A nanobody against a YceI-like protein

How does a binder grip a surface where greasy side chains lie among amides, hydroxyls and lysines? It has to cover the nonpolar atoms while repaying the polar ones for the water they lose. That is the problem posed by this site on a lipid/polyisoprenoid-binding YceI-like domain-containing protein from Bacteroidota. All structures and binding outcomes here are computed; none is measured.

The target: MNNEKIFKSMKKKFYILIIFAFTSNVAISQMYKANSGMVRFFSEATIENIEATSKRVSSILNTKTKQIVFQIPITGFDFDKDLMKEHFNENYLESEKYPKGTFSGKIIEDIDYTEDGKYTATAKGTLKIHGIEKERTIKGTITIKDGVISLLGKFYVVLQDHKVKIPKILFSNIAEKVEVTIKVTYKPYVKK

The starting nanobody: QVQLQESGGGLVMTGGSLRLSCAVSGRTSSIFAMAWFRQAPGKEREFVSGMILAYRFPYSADSVKDRFTISRDKTKNTVYLQMNSLKPEDTAVYYCAADTRYSLLDIDEEQKFAYWGQGTQVTVSS

Modelled complex:
Amino acid sequence: MNNEKIFKSMKKKFYILIIFAFTSNVAISQMYKANSGMVRFFSEATIENIEATSKRVSSILNTKTKQIVFQIPITGFDFDKDLMKEHFNENYLESEKYPKGTFSGKIIEDIDYTEDGKYTATAKGTLKIHGIEKERTIKGTITIKDGVISLLGKFYVVLQDHKVKIPKILFSNIAEKVEVTIKVTYKPYVKK
Amino acid sequence: QVQLQESGGGLVMTGGSLRLSCAVSGRTSSIFAMAWFRQAPGKEREFVSGMILAYRFPYSADSVKDRFTISRDKTKNTVYLQMNSLKPEDTAVYYCAADTRYSLLDIDEEQKFAYWGQGTQVTVSS
Repeated sequence: MNNEKIFKSMKKKFYILIIFAFTSNVAISQMYKANSGMVRFFSEATIENIEATSKRVSSILNTKTKQIVFQIPITGFDFDKDLMKEHFNENYLESEKYPKGTFSGKIIEDIDYTEDGKYTATAKGTLKIHGIEKERTIKGTITIKDGVISLLGKFYVVLQDHKVKIPKILFSNIAEKVEVTIKVTYKPYVKK
Repeated sequence: QVQLQESGGGLVMTGGSLRLSCAVSGRTSSIFAMAWFRQAPGKEREFVSGMILAYRFPYSADSVKDRFTISRDKTKNTVYLQMNSLKPEDTAVYYCAADTRYSLLDIDEEQKFAYWGQGTQVTVSS
């Protein structure tokens, strides 16, 4: 009797099943790792700006625990001047002894990684540079577009907090505070 | 330099629970990550669940992420695997493994882990 009513009921159930199957087929992994990354630090100075960039970025993100971790090899930073790179690694950061800068923390916001958008991401955790750990709260942005998770963070590091000393004779007006910019694009990490 | 001893395996009914323990001794301060792997008869050893100890960062294979939980008792130098809602396909020898290389790469690959326990049998019956 009610063929149109039955047909409408089947279409509604079919749409619900398709939506459910769609979400199941695009299920978000618990674990993500950096697919590409960039870290830049910059210090504006009166005589010469200090800038270095690295694309050697390791990061993992657990969307269930909200934990995020970064490991940045000190030797991966590129400088315009070879002498500055040498001093940075050998004298300032002592990269043979302290090979990586690291951050380990939690994102305090509840982000729906299945929904496209631009979200504030505040990471509270431990920043370790030059072997010295400091608790930091670092604000950034997570952008989700077409299932791709991207992160942008920008924050300052006070060099004295991490016992980084730059001789005055080399840099007469080096700011004791550097701006760090970090960009990461993530992909699923654990496949099983 | 690092010694691992598993315990807590046994026979359990489908739907049941077990908690595996991995006691760690030796140069424990050098450990970056701990993980559980399992090997069923006739199959390759596969990653189950792990924790990066330095960051208290847990990670699990997608197939078990909703049923298995890894945890750590720092005071006892022990890592646990809580296994709930067990299925016959979870039947395997479970191995505890330790990694001392300070890298976020390949943390679910058995080749990254240099230290292994002897294994503990888990059998899930119908």

Numbering runs sequentially along each chain and follows no antibody scheme. At the start, the nanobody's CDR2 loop lies against target strands carrying Ile60, Gln67 and Val69, while CDR3 reaches the target's Gln71, Lys100 and Tyr189. Every mutation is in the binder, and each design is compared with the parent, meaning the best design so far.

1. If F32Y/Y55P/I107R were made, would you expect a stronger or weaker binder? Far weaker, by prediction. No reliable bound pose emerges. In the parent, CDR2's Tyr55 rests on the target's Val69 and Ser104 and hydrogen-bonds to its Gln71, CDR3's Ile107 lies against target Tyr189, and CDR1's Phe32 only grazes target Gln71. Proline removes a ring and restricts the backbone, while arginine puts charge at a nonpolar contact. Either could hurt, but their effects cannot be separated.

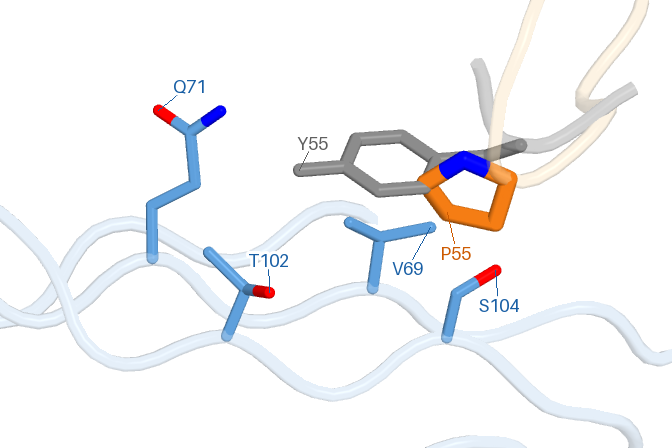
Y55P, laid onto the parent's pose near Val69, Gln71, Thr102 and Ser104, with the old side chain gray, the new one orange and target residues blue. In every panel, a dashed line is a polar contact in that particular model; the description keeps to bonds found in a majority of the models.

2. True or false: relative to the parent, P58T would favor binding? False; predicted binding is about the same. This CDR2 position keeps its backbone hydrogen bond to the target's Asn62 but leaves target Thr65. Binder Asp66 gains a salt bridge to target Lys64, while backbone bonds to target Gln67 and Gln71 disappear elsewhere. The gains and losses may cancel.

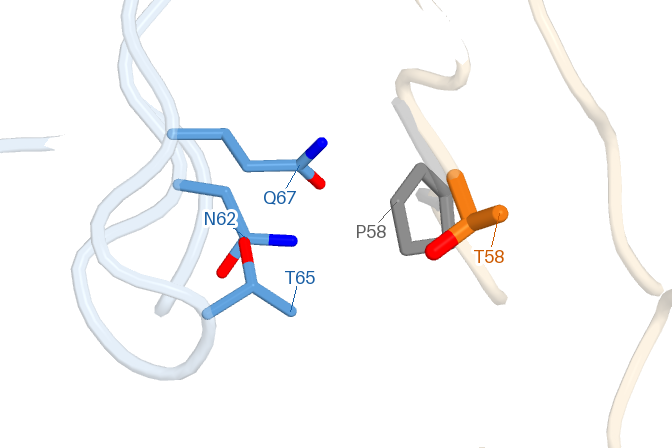
P58T beside the target's Asn62, Thr65 and Gln67.

3. How would you rate R56N as a change to binding? Most likely beneficial, in the model, and it becomes the parent. Both residues at this CDR2 position make a backbone hydrogen bond to the target's Gln67, so the contacts do not explain the gain. Shedding a positive charge near a lysine-rich target is one possibility.

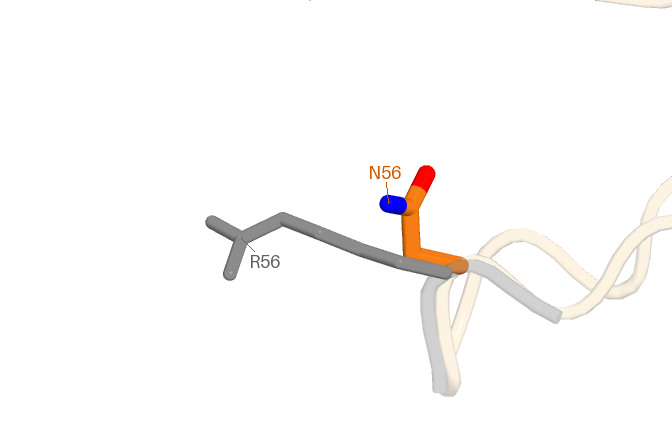
R56N, with no target residue close enough to be drawn.

4. Would Y102D make the binder better? Probably yes, the prediction says, and it is carried forward. The CDR3 tyrosine makes only a backbone hydrogen bond to the target's Lys100. Aspartate keeps that and adds a hydrogen bond to target Gln71, although binder Phe57 slips off target Leu61. A carboxylate plausibly suits a spot flanked by an amide donor and a positive charge.

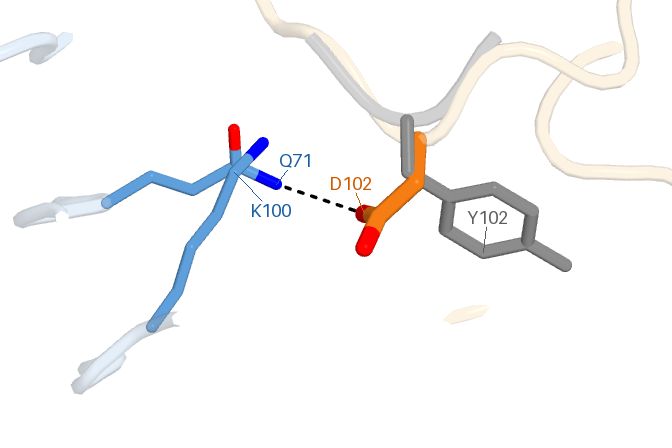
Y102D beside the target's Gln71 and Lys100.

5. Would ordering A33R/P58T/S103D give you a better binder than you have now? Yes, a better predicted binder, and all three mutations join the parent. Thr58 keeps the backbone bond to the target's Asn62 and adds one to its Gln67, perhaps using the amide hydrogen that proline lacks. CDR1 position 33 has no lasting target contact before or after, and CDR3 position 103 still only brushes target Gln71 and Lys100. P58T alone made little difference earlier, so no single mutation can claim the credit. In this new parent, binder Asp102 also forms a salt bridge with target Lys100.

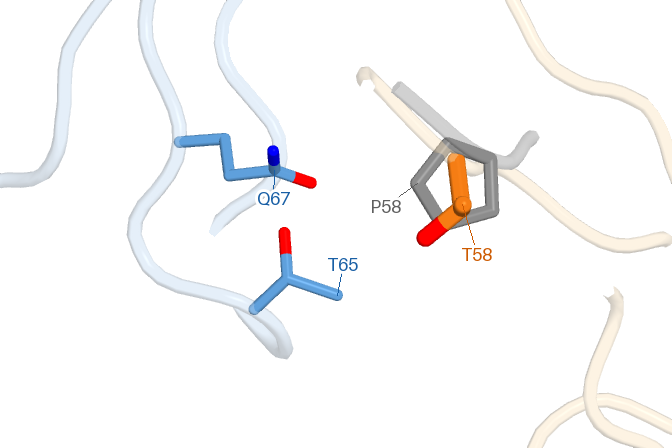
P58T beside the target's Thr65 and Gln67.

6. Does R33Q/T58K/D102K render the binder less effective? Yes, it is predicted to be less effective. Position 33 still has no stable contact, and Lys58 preserves threonine's backbone bonds. Lys102, however, gives up the salt bridge to the target's Lys100 and holds target Gln71 only through a backbone bond. Binder Asp108 also loses its hydrogen bond to target Tyr189. Placing lysine beside lysine is the natural suspect, though it is not tested alone.

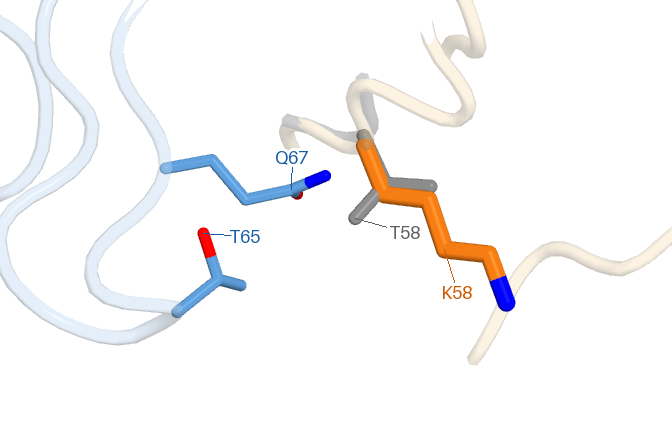
T58K beside the target's Thr65 and Gln67.

7. If D102W were made, would you call the result stronger or weaker? Weaker, as computed. Tryptophan leans on the target's Lys100 and retains the backbone bond there, but the salt bridge and the hydrogen bond to target Gln71 are gone. As with the original tyrosine, an aromatic ring seems a poor substitute for an acid here.

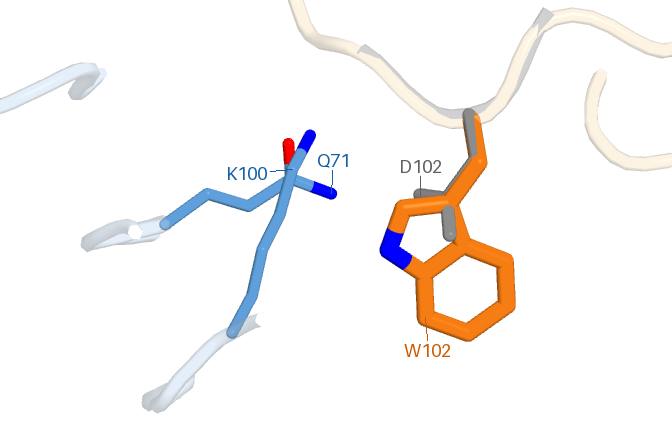
D102W beside the target's Gln71 and Lys100.

8. True or false: Y59K would improve on the parent's binding? False; it is expected to disfavor binding. Like tyrosine, lysine at this CDR2 position touches the target's Met31. Binder Lys65, in the framework, leaves target Gln30, while binder Phe57 regains target Leu61 and binder Asp66 pairs with target Lys64. These shifts do not clearly explain the loss, but a flat ring may cover methionine better than a flexible, charged chain.

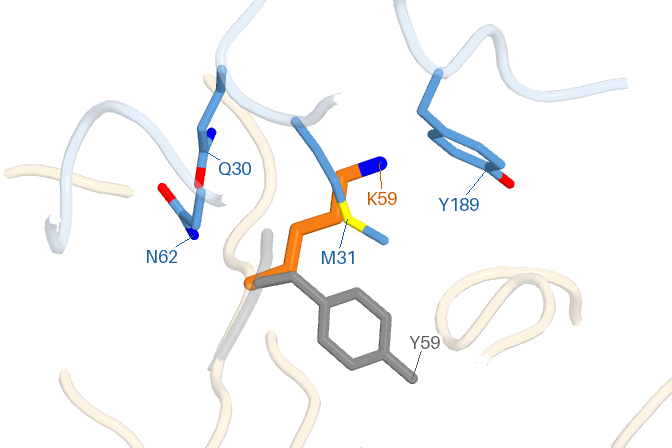
Y59K among the target's Gln30, Met31, Asn62 and Tyr189.

9. How would you rate F32L/Y55K/Y59W? Most likely very harmful, by prediction. The model cannot settle on a bound pose. The mutations replace Tyr55 over the target's Val69 and Ser104, enlarge the ring at its Met31, and alter Phe32, which scarcely meets the target. Both designs that lose the ring at 55 lose their pose, which is suggestive, but each carries other mutations.

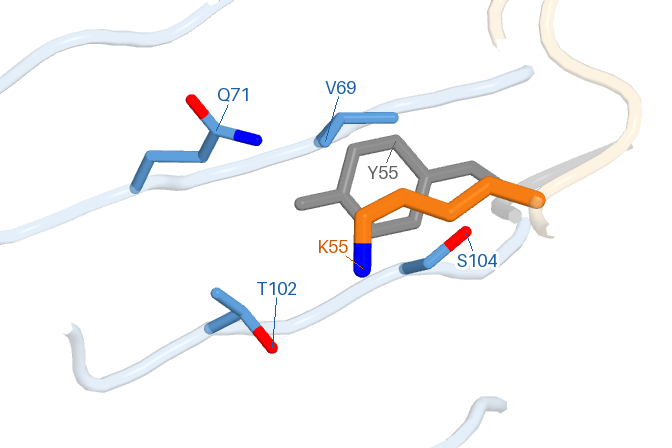
Y55K near the target's Val69, Gln71, Thr102 and Ser104.

10. Would D103T/L104Y/D108E make the binder better? Probably not; its predicted binding is far worse. CDR3's Leu104 nestles among the target's Ser58, Ser59, Ile60, Val69 and Gln71, whereas tyrosine finds no lasting contact. Thr103 remains peripheral, Glu108 loses aspartate's hydrogen bond to target Tyr189, and binder Ile107 comes away from that same ring. New contacts elsewhere do not compensate. Tyrosine may be too bulky for leucine's niche, although the other mutations could contribute.

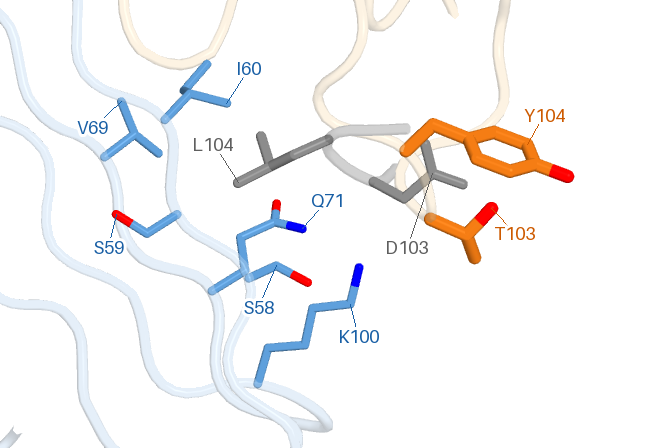
L104Y and D103T near the target's Ser58, Ser59, Ile60, Val69, Gln71 and Lys100.

11. Would ordering D102E get you a better binder? No, an equivalent one, as modelled, so the parent keeps aspartate. Glutamate makes backbone bonds to the target's Gln71 and Lys100, without aspartate's salt bridge or side-chain hydrogen bond. Since that costs so little, negative charge in this neighborhood may matter more than any exact pairing.

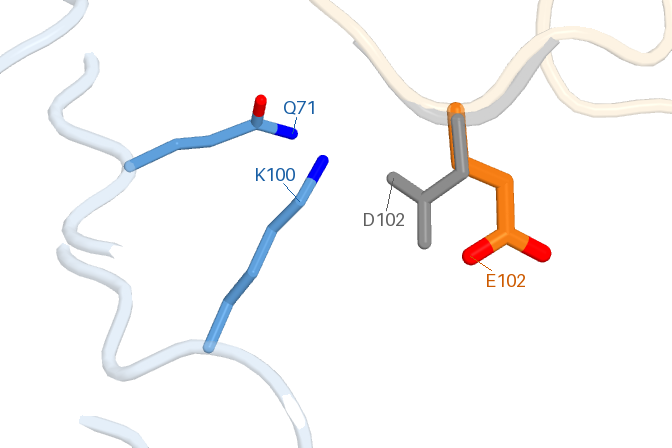
D102E beside the target's Gln71 and Lys100.

12. Does L104R make the binder less effective? Yes, predicted binding is weaker. Arginine abandons leucine's niche and ends up near the target's Lys33, a like charge. Binder Leu105 moves onto target Ser58, Ser59 and Ile60, perhaps a partial rescue, but binder Asp102 loses its hydrogen bond to target Gln71. With tyrosine also displaced, the niche appears to prefer a compact, nonpolar side chain.

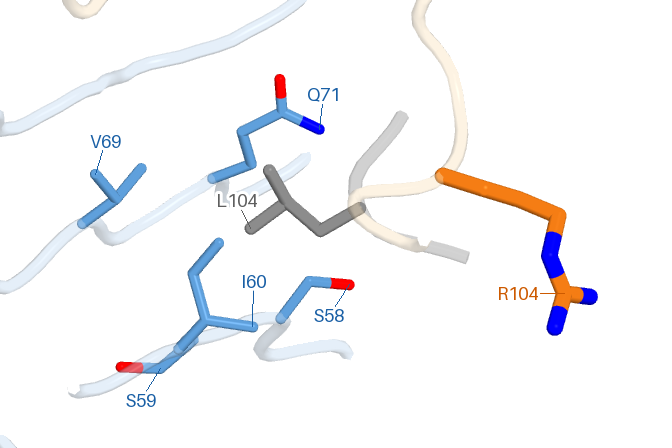
L104R near the target's Ser58, Ser59, Ile60, Val69 and Gln71.

13. If F57L were made, would binding be stronger or weaker? Much weaker, in the calculation. CDR2's Phe57 spans the target's Met31, Ile60, Asn62, Gln67 and Val69, and leucine fails to reach Met31 and Asn62. Binder Ile107 gains contact with target Ile60, while binder Asp108 loses its hydrogen bond to target Tyr189. Being hydrophobic is apparently not enough: this patch seems to need the breadth of the phenyl ring.

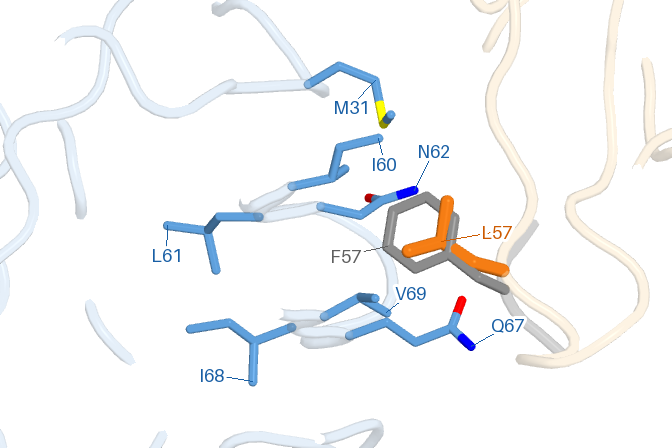
F57L among the target's Met31, Ile60, Asn62, Gln67 and Val69.

14. True or false: Y55F/T58S/I107Y would favor binding over the parent? False; the prediction is for weaker binding. Phe55 stays on the target's Val69 and Ser104 and reaches its Thr102, but has no hydroxyl to bond with target Gln71. Ser58 keeps threonine's backbone bonds. Tyr107 touches target Met31 and Tyr189 but loses the backbone bond to the latter. The added packing may not repay the lost hydrogen bonds, though no mutation is isolated.

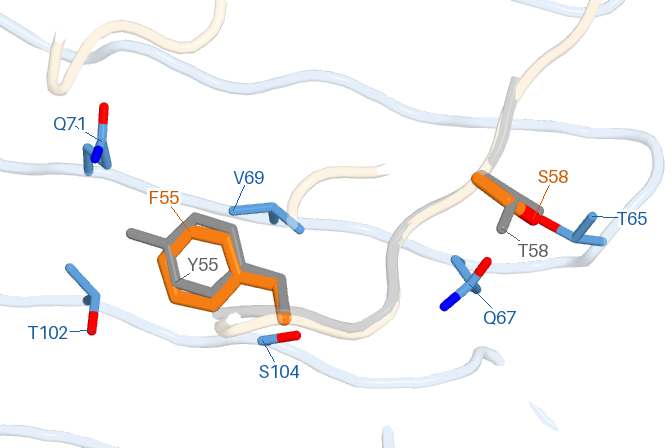
Y55F and T58S near the target's Thr65, Gln67, Val69, Gln71, Thr102 and Ser104.

15. What rating would you give F57H/D106Y/I107V? Very harmful, most likely, going by the model. It yields no trustworthy pose. Histidine is smaller and more polar than Phe57, tyrosine cannot make the salt bridge from CDR3's Asp106 to the target's Lys192, and valine offers target Tyr189 less surface than Ile107. The result fits the sensitivity already seen at 57 without proving that position responsible.

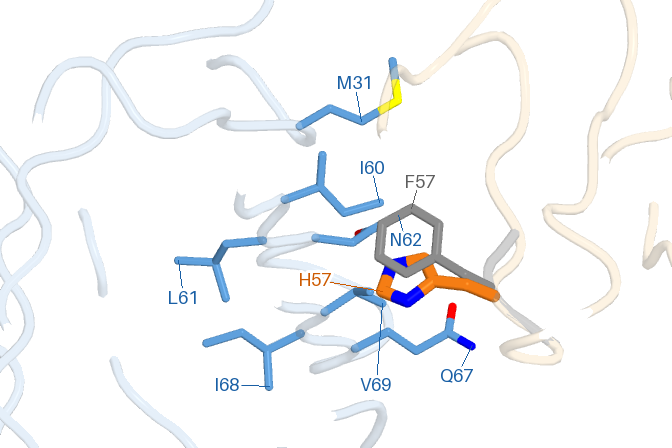
F57H near the target's Met31, Ile60, Asn62, Gln67 and Val69.

16. Would T58P/R101K/D102Y improve the binder? Probably not; it looks far worse in the prediction. Pro58 regains the target's Thr65 but loses the backbone bond to its Gln67. Tyr102 rests on target Lys100, without the salt bridge or the hydrogen bond to target Gln71. CDR3 position 101 has no persistent contact either way. Undoing the helpful Y102D probably accounts for part of the drop, with the other shares unknown.

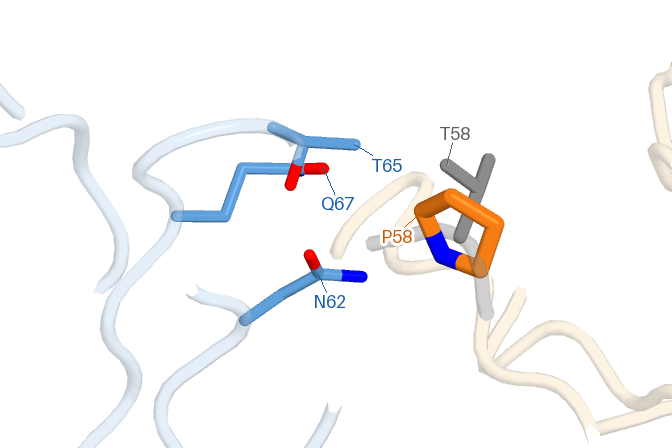
T58P beside the target's Asn62, Thr65 and Gln67.

17. Would ordering D108E give you a better binder than the parent? No, the two are predicted to be about equal, and aspartate stays. CDR3's Asp108 hydrogen-bonds to the target's Tyr189 and lies against both it and Lys191, whereas glutamate only skims them. Those close contacts seem dispensable, at least while the charge remains. This also makes D108E an unlikely sole cause of the drop in design 10.

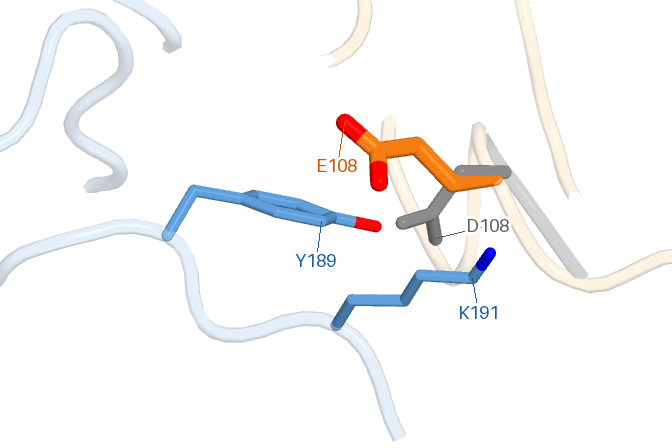
D108E beside the target's Tyr189 and Lys191.

The best design overall is design 5, which carries A33R/R56N/P58T/Y102D/S103D. It is predicted to bind far better than the start, and its interface is modelled with confidence.

Its sequence: QVQLQESGGGLVMTGGSLRLSCAVSGRTSSIFRMAWFRQAPGKEREFVSGMILAYNFTYSADSVKDRFTISRDKTKNTVYLQMNSLKPEDTAVYYCAADTRDDLLDIDEEQKFAYWGQGTQVTVSS

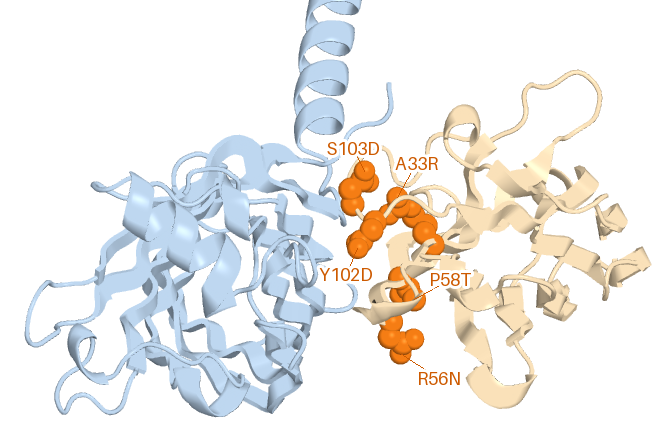
The final complex, with the target pale blue, the binder pale orange and side chains that differ from the start as orange spheres.

So what does this target want? The predictions favor a well-fitted nonpolar core: binder Phe57 spread across the target's Met31, Ile60 and Val69, and a compact Leu104 beside the same Ile60 and Val69. They favor Tyr59 over lysine against target Met31. Binder Tyr55, pairing ring contact with a hydrogen bond to target Gln71, and Ile107, against target Tyr189, also look worth keeping, though both are changed only in combinations.

Around that core, the predictions favor an acid at binder position 102, either aspartate or glutamate, near the target's Lys100. Either acid also serves at 108, and Asp106 meets target Lys192, though its worth is not tested alone. Binder positions 56 and 58 contribute backbone hydrogen bonds, with asparagine preferred to arginine at 56. The changes to avoid, by these predictions, are shrinking Phe57, putting bulk or charge at 104, trading the acid at 102 for a ring, and introducing positive side chains where the binder faces the target's lysines.